Designing a minibinder against a RelE/ParE family toxin

The target is a type II toxin-antitoxin system RelE/ParE family toxin from Bacillota, possibly a single domain of it: MTSEYRLIYHKTAVKFIAKLDKTSQERIATGLKGLSSIPPQGDIKKLKGHSDLYRLRIGGFRVIFNIDHQEHVVFIQAVGNRGDIYK

The starting design is a 94-residue minibinder: MKKLVEDFAEEFKKDKETQAYVKAMELFDKLLEKNPEVYKTLEKAVESGKPSKAVNAIINALESDKDFGKEFKKLSAKEKLAIVLDEIEFLKKQ

Backbone model:
């Protein structure tokens, strides 16, 4: 049985999400809920350039995060958009 | 909420490697927005299965950007390589 992890957001990630339309905000919120699971759920890959960073894909959005397993916290570091390029 | 934001910012400052890499990735995002032709080179790299040839071309094109190219040049070769390879991997999962 798993315990949930808290999601803590960097202010730049909050600002990015706040500028999006409501549909995009809801899609991101749904995708982020998977990160609170044990194990984290979603399209997740470890980043090559950093020992402690991962990315989560939510459609055209990329979420950069890391995890403190001792404190049971997921740190949402940044959110970016790639979707318009791929249509 | 304010306490958590302050604690997160404090912790983020203590982890300079994480902060620097996140900033490098944000810079890369800006460069892609400014240089959409680079995205086609990224797609070709994904399709060809030979990303090493394309990586240098992508890095050179991004370094040539008049607005953000100089900032991109300040990154280490290892950081630039990792960021471009991570983007290619991101694109493979479409």
């Amino acid at each position: 049985m798993t315990s949930e992890y808290r999601l803590i957001y960097h202010k730049t990630a909050v600002k990015f999400i706040a500028k999006l339309d409501k549909t995009s905000q809801e899609r991101i919120a749904t995708g982020l809920k998977g990160l609170s699971s044990i194990p984290p759920q979603g399209d997740i890959k470890k980043l090559k350039g950093h020992s402690d960073l991962y990315r989560l894909r939510i459609g055209g959005f990329r979420v950069i995060f890391n995890i403190d397993h001792q404190e049971h916290v997921v740190f949402i570091q940044a959110v970016g958009n790639r979707g318009d390029i791929y249509k | 909420m304010k306490k958590l934001v302050e604690d997160f910012a404090e912790e983020f400052k203590k982890d300079k490697e994480t902060q620097a890499y996140v900033k490098a990735m944000e810079l890369f995002d800006k460069l892609l927005e400014k240089n959409p032709e680079v995205y086609k080179t990224l797609e070709k790299a994904v399709e060809s299965g030979k990303p090493s040839k394309a990586v240098n071309a992508i890095i050179n094109a991004l370094e040539s950007d008049k607005d953000f190219g100089k900032e991109f040049k300040k990154l280490s070769a290892k950081e630039k390589l990792a960021i471009v390879l991570d983007e290619i991997e991101f694109l493979k999962k479409q």

Every structure and outcome here is a computer prediction, not a laboratory measurement.

Could F8L+Y39F+K93R give the binder a tighter hold on the target? No, a looser hold is predicted, with no reliable binding arrangement. In the starting design, binder F8 rests against target Y9, binder Y39 contacts target I85 and hydrogen-bonds to Y86, and binder K93 lies near the target's like-charged K45. Phenylalanine cannot make that hydrogen bond, and arginine keeps the charge conflict, but the three effects cannot be separated. The starting design remains the running best.

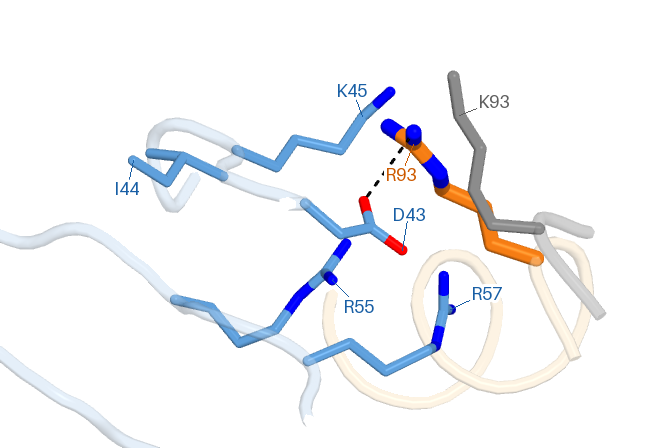
K93R near target K45, R55 and R57, with the old side chain gray, the new one orange and target residues blue. Throughout, dashed lines are the polar contacts of just the one model drawn; the description keeps to bonds found in a majority of the models.

Does predicted binding get worse or better with E11M+F12N+T18R? Better, most likely. On the binder's first helix, T18 hydrogen-bonds to target H50, whereas R18 forms a salt bridge with target D52 and lies along L53 and N66. Binder position 11 has no lasting contact either way, and N12 gives up F12's contact with target Q77. The long, positive arginine is the likeliest contributor, though it is not tested alone. All three replacements enter the running best.

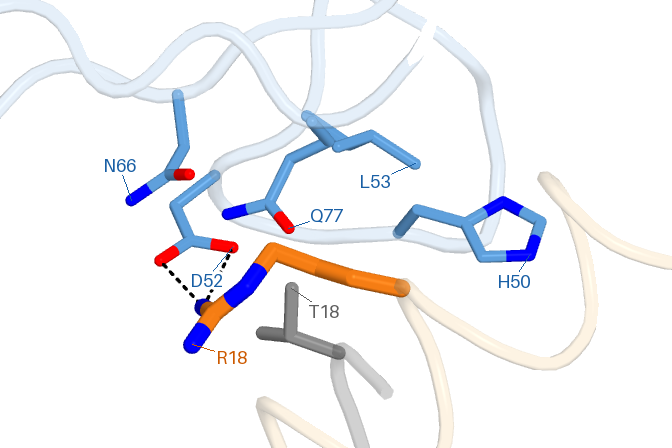
T18R beside target H50, D52, L53 and N66.

If we introduce E87R, should we expect the binder to improve? No, expect a steep decline. E87, on the binder's fifth helix, forms a salt bridge with target R82. Reversing the charge would set one arginine against another, which may be why the candidate finds no dependable placement.

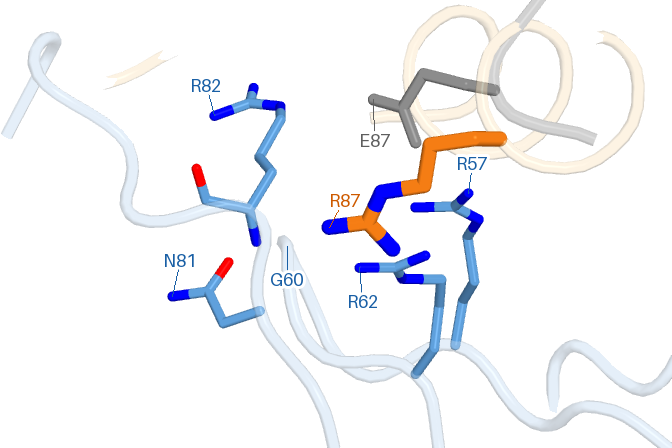
E87R overlaid on the earlier pose, near target R57, R62 and R82.

Would Y21L make a stronger or a weaker candidate for binding the target? Much weaker, the prediction suggests, and its position becomes uncertain. Binder Y21 sits against target H50 and L53. Leucine is hydrophobic but shorter, and probably cannot cover that surface as a broad aromatic ring does.

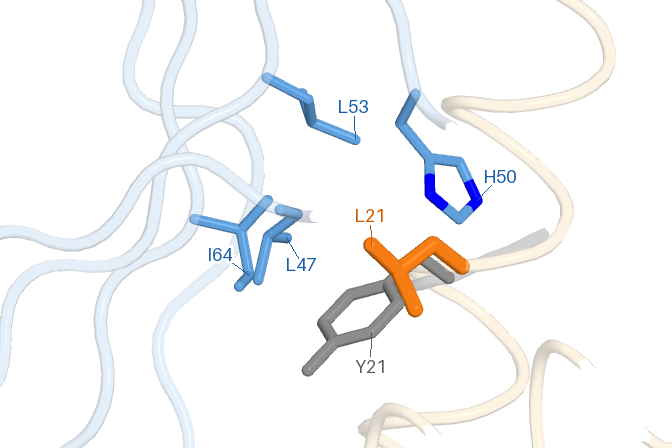
Y21L among target L47, H50, L53 and I64.

Could D29L+L32D+D86E tighten the binder's hold? No, the predicted hold is far looser, with no trustworthy pose. Binder D29 pairs with target R62, binder L32 leans on target R82, and binder D86 has no stable contact at this stage. Losing a salt bridge and putting charge at a packing position could each be costly.

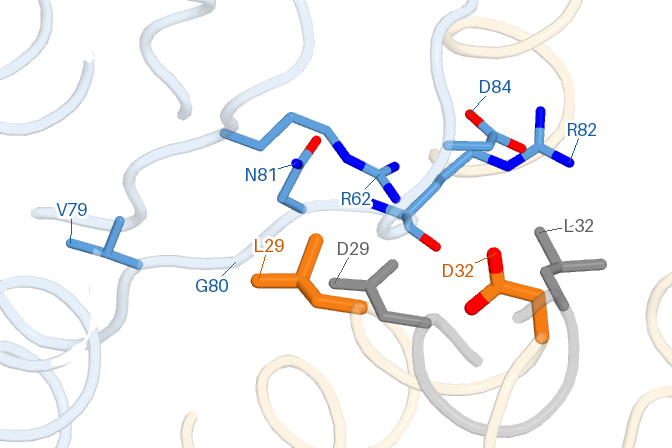
D29L+L32D near target R62, G80, N81 and R82.

Is binding predicted to get worse or better with E87Q? Far worse, most likely, and the binder has no settled position. Glutamine keeps roughly the shape of binder E87 but cannot form its salt bridge with target R82. Together with E87R, this suggests that the negative charge itself matters.

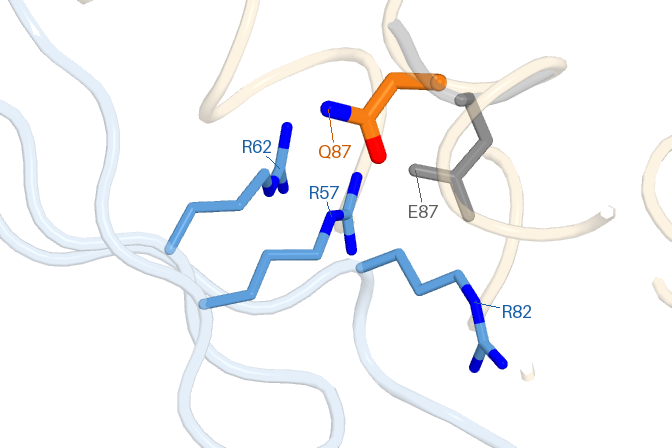
E87Q overlaid on the earlier pose, near target R57, R62 and R82.

Should we expect an improvement from E17Y+V22I+K40W+E87Y? No, expect a large decline, with no convincing complex. Binder E17 only grazes target H50, binder V22 meets target Q77, and binder K40 has no regular partner. Removing E87's charge might suffice to explain the result, as E87Q suggests, leaving the other three replacements unjudged.

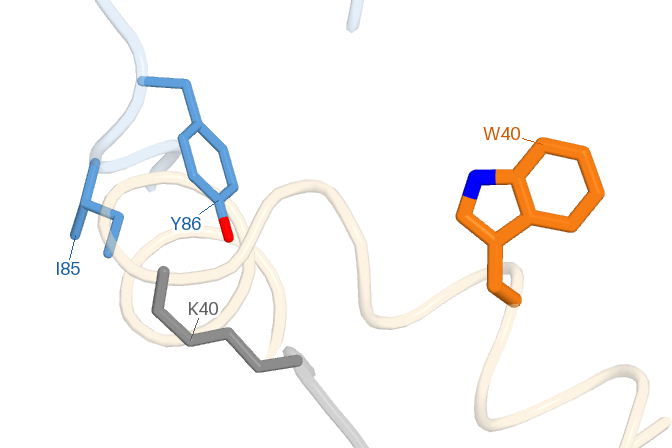
K40W overlaid on the earlier pose, near target I85 and Y86.

Would V22F+D29T+Y39W make a stronger or a weaker candidate? Far weaker, it seems from the prediction, which cannot place it reliably. Binder V22 and Y39 touch target Q77 and R82 respectively, and larger side chains may crowd those sites. Threonine also removes binder D29's salt bridge with target R62. Any of these could be responsible.

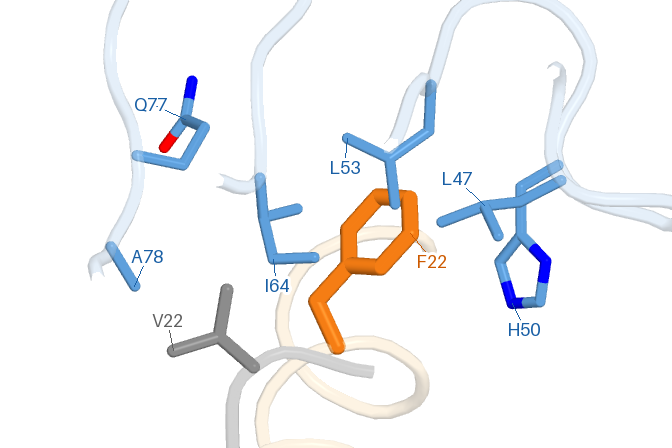
V22F overlaid on the earlier pose, near target L53, I64, Q77 and A78.

Could F28Y+L32F+E43Q give a tighter hold? No, a much looser one is predicted, without a well-defined pose. Of these binder residues, only L32 consistently touches the target, at R82. A phenylalanine ring may fit poorly there, but the contacts offer no firm explanation.

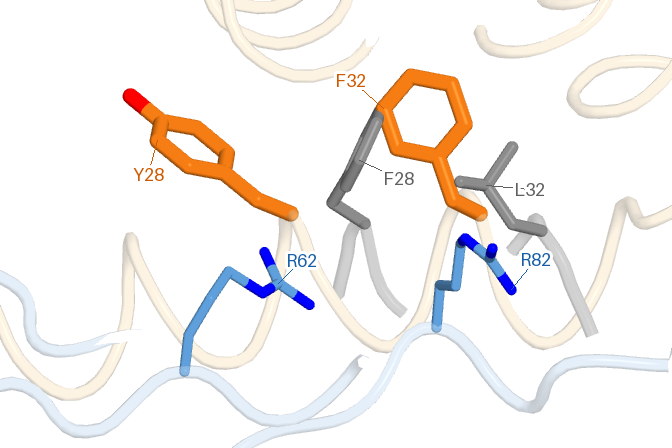
L32F+F28Y overlaid on the earlier pose, near target R62 and R82.

Does predicted binding get worse or better with F90D? Better, most likely. On the binder's fifth helix, F90 rests against target R57, whereas D90 forms salt bridges with target K45 and R55. The binder shifts, its D86 gaining a backbone hydrogen bond with target K45 and its Y39 leaving target R82. This positive patch appears to prefer an opposite charge to an aromatic ring. F90D joins the running best.

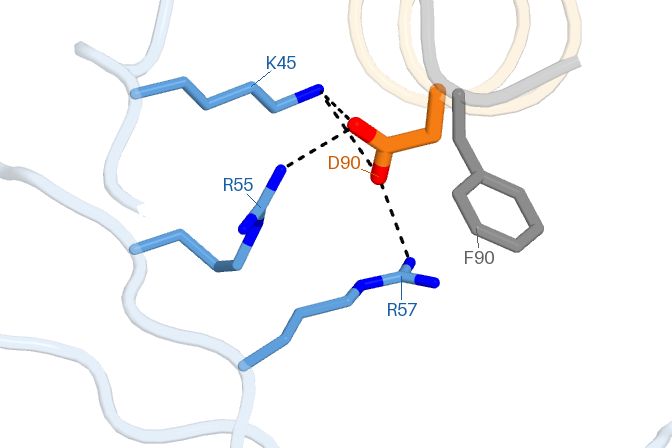
F90D near target K45, R55 and R57, with the old binder overlaid on the new pose.

If we introduce D7N+A82Y+D86M, should the binder improve? No, expect a sharp decline and an uncertain binding position. Binder D7 has no persistent contact, but binder A82 touches target K48, and binder D86 now holds that lysine through a salt bridge and a hydrogen bond to its backbone. Methionine's side chain can supply neither, and tyrosine may crowd the same loop.

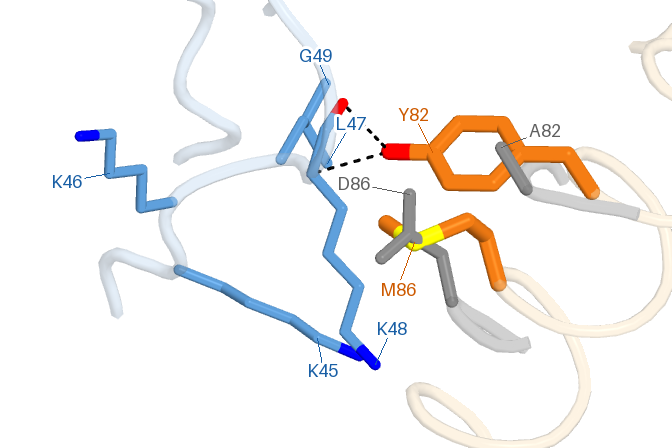
D86M+A82Y beside target K45, L47, K48 and G49.

Would D15Y+R18Y+Y21D make a stronger or a weaker candidate? Much weaker by prediction, with no credible pose. Binder D15 has no steady partner, but R18Y removes the salt bridge with target D52, and Y21D puts a small charged group where a ring covers target G49, H50 and L53. This agrees with Y21L, though it isolates nothing.

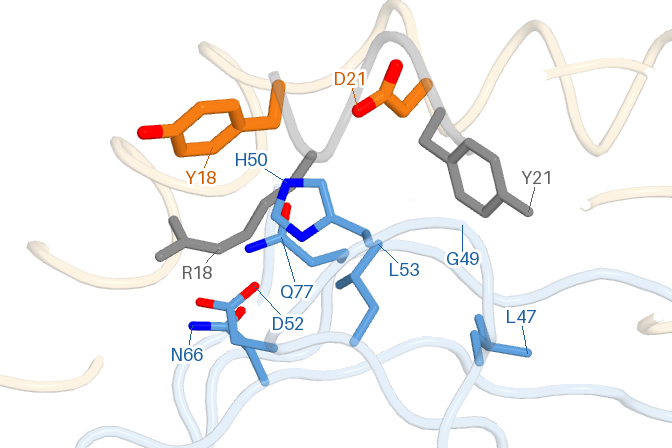
R18Y+Y21D overlaid on the earlier pose, near target H50, D52, L53 and N66.

Could M25F+A82N+E89D+K93S give a tighter hold? Yes, a tighter hold is predicted. Binder M25 touches target L47, R62 and I64; F25 keeps the last two and spreads over A78, V79 and G80. Binder S93 hydrogen-bonds to target R57, ending K93's charge conflict with target R55. Binder N82 still touches target K48, and binder D89 keeps a salt bridge to K48 but loses the one to K45. As the pose shifts, binder E26 gains a hydrogen bond to target T12. Broader packing and less repulsion plausibly help, though the credit belongs to the set. All four enter the running best.

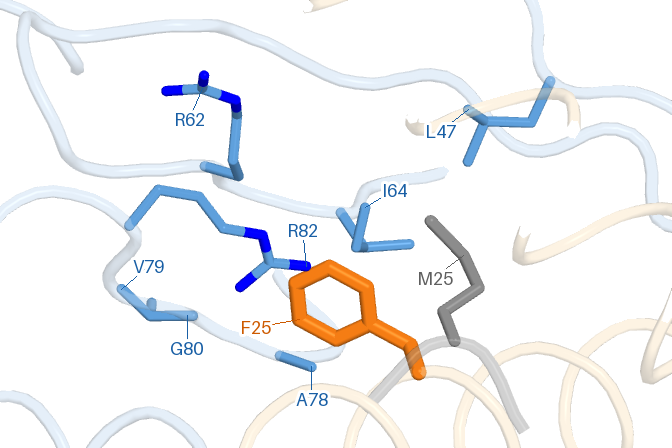
M25F among target R62, I64, A78, V79 and G80.

Is binding predicted to get worse or better with E17T? Worse, most likely. Binder E17 lies against target H50, and T17 hydrogen-bonds to it instead. New contacts appear at binder F8 and N12, but binder D86 loses its salt bridge with target K48. That distant loss may outweigh the gains, so an added hydrogen bond is no guarantee.

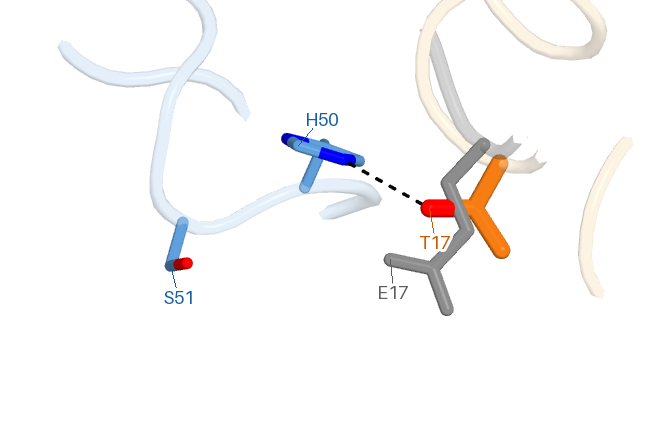
E17T beside target H50 and S51.

Should we expect E26L+L32V+K92A to improve the binder? No, expect a decline. Binder L26 keeps E26's contact with target A78 but cannot hydrogen-bond to T12. Binder V32 still touches target I85 but no longer reaches R82, and binder position 92 has no steady contact either way. The pose shifts, bringing binder F25 and F28 against target R82, which apparently does not make up for the losses.

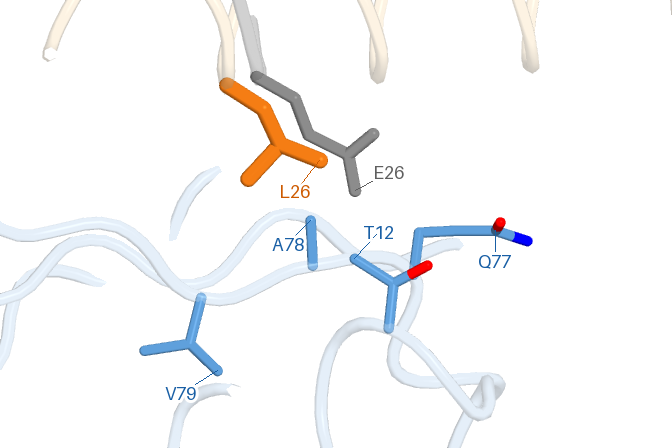
E26L near target T12, Q77, A78 and V79.

Would R18G+E26S+F28W+D86E make a stronger or a weaker candidate? Weaker, the prediction suggests. Binder W28 meets target R82 more fully than F28, but binder G18 and S26 largely give up the contacts with target L53, N66, T12 and A78. Binder E86 forms its salt bridge with target K45 instead of K48, and the pose moves. Shortening two contacting side chains may cost more than the tryptophan adds.

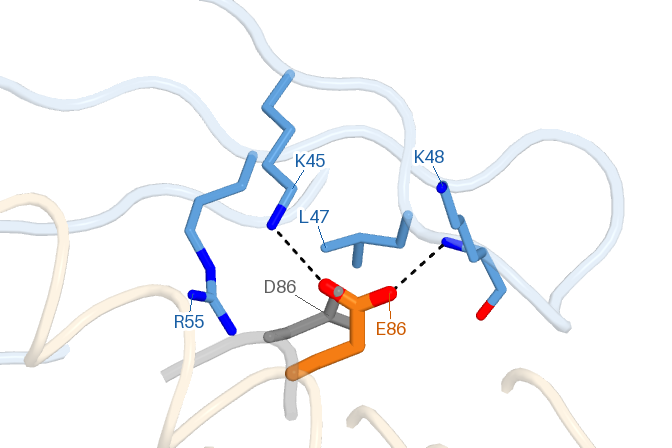
D86E beside target K45, L47, K48 and R55.

The best design overall carries E11M+F12N+T18R, F90D and M25F+A82N+E89D+K93S. It is predicted to bind far better than the start, with a confidently modelled interface.

Its sequence is: MKKLVEDFAEMNKKDKERQAYVKAFELFDKLLEKNPEVYKTLEKAVESGKPSKAVNAIINALESDKDFGKEFKKLSAKEKLNIVLDEIDDLKSQ

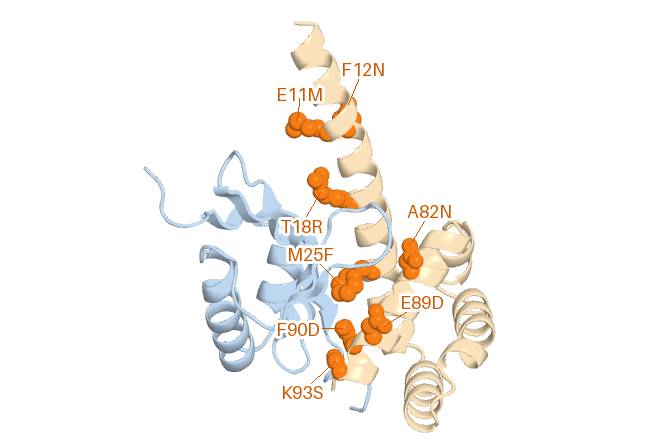
The final complex, with the target pale blue, the binder pale orange and side chains that differ from the start as orange spheres.

The predictions favor an acidic fifth helix facing the target's lysines and arginines. Single replacements give the clearest evidence for binder E87, opposite target R82, and binder D90, which finally pairs with target K45, R55 and R62. Binder D86 and D89 engage target K48, while a small polar S93 meets target R57.

On the first helix, they favor an aromatic Y21 against target L47 and L53, and E17 over threonine beside target H50. With support only from combined replacements, they also favor a long R18 along target L53 and N66, F25 over target I64 and A78 to G80, E26 at target T12, and D29 and L32 at target R82. The changes they most clearly discourage are neutralizing or reversing the binder's charge at position 87 and replacing its ring at position 21 with a smaller side chain.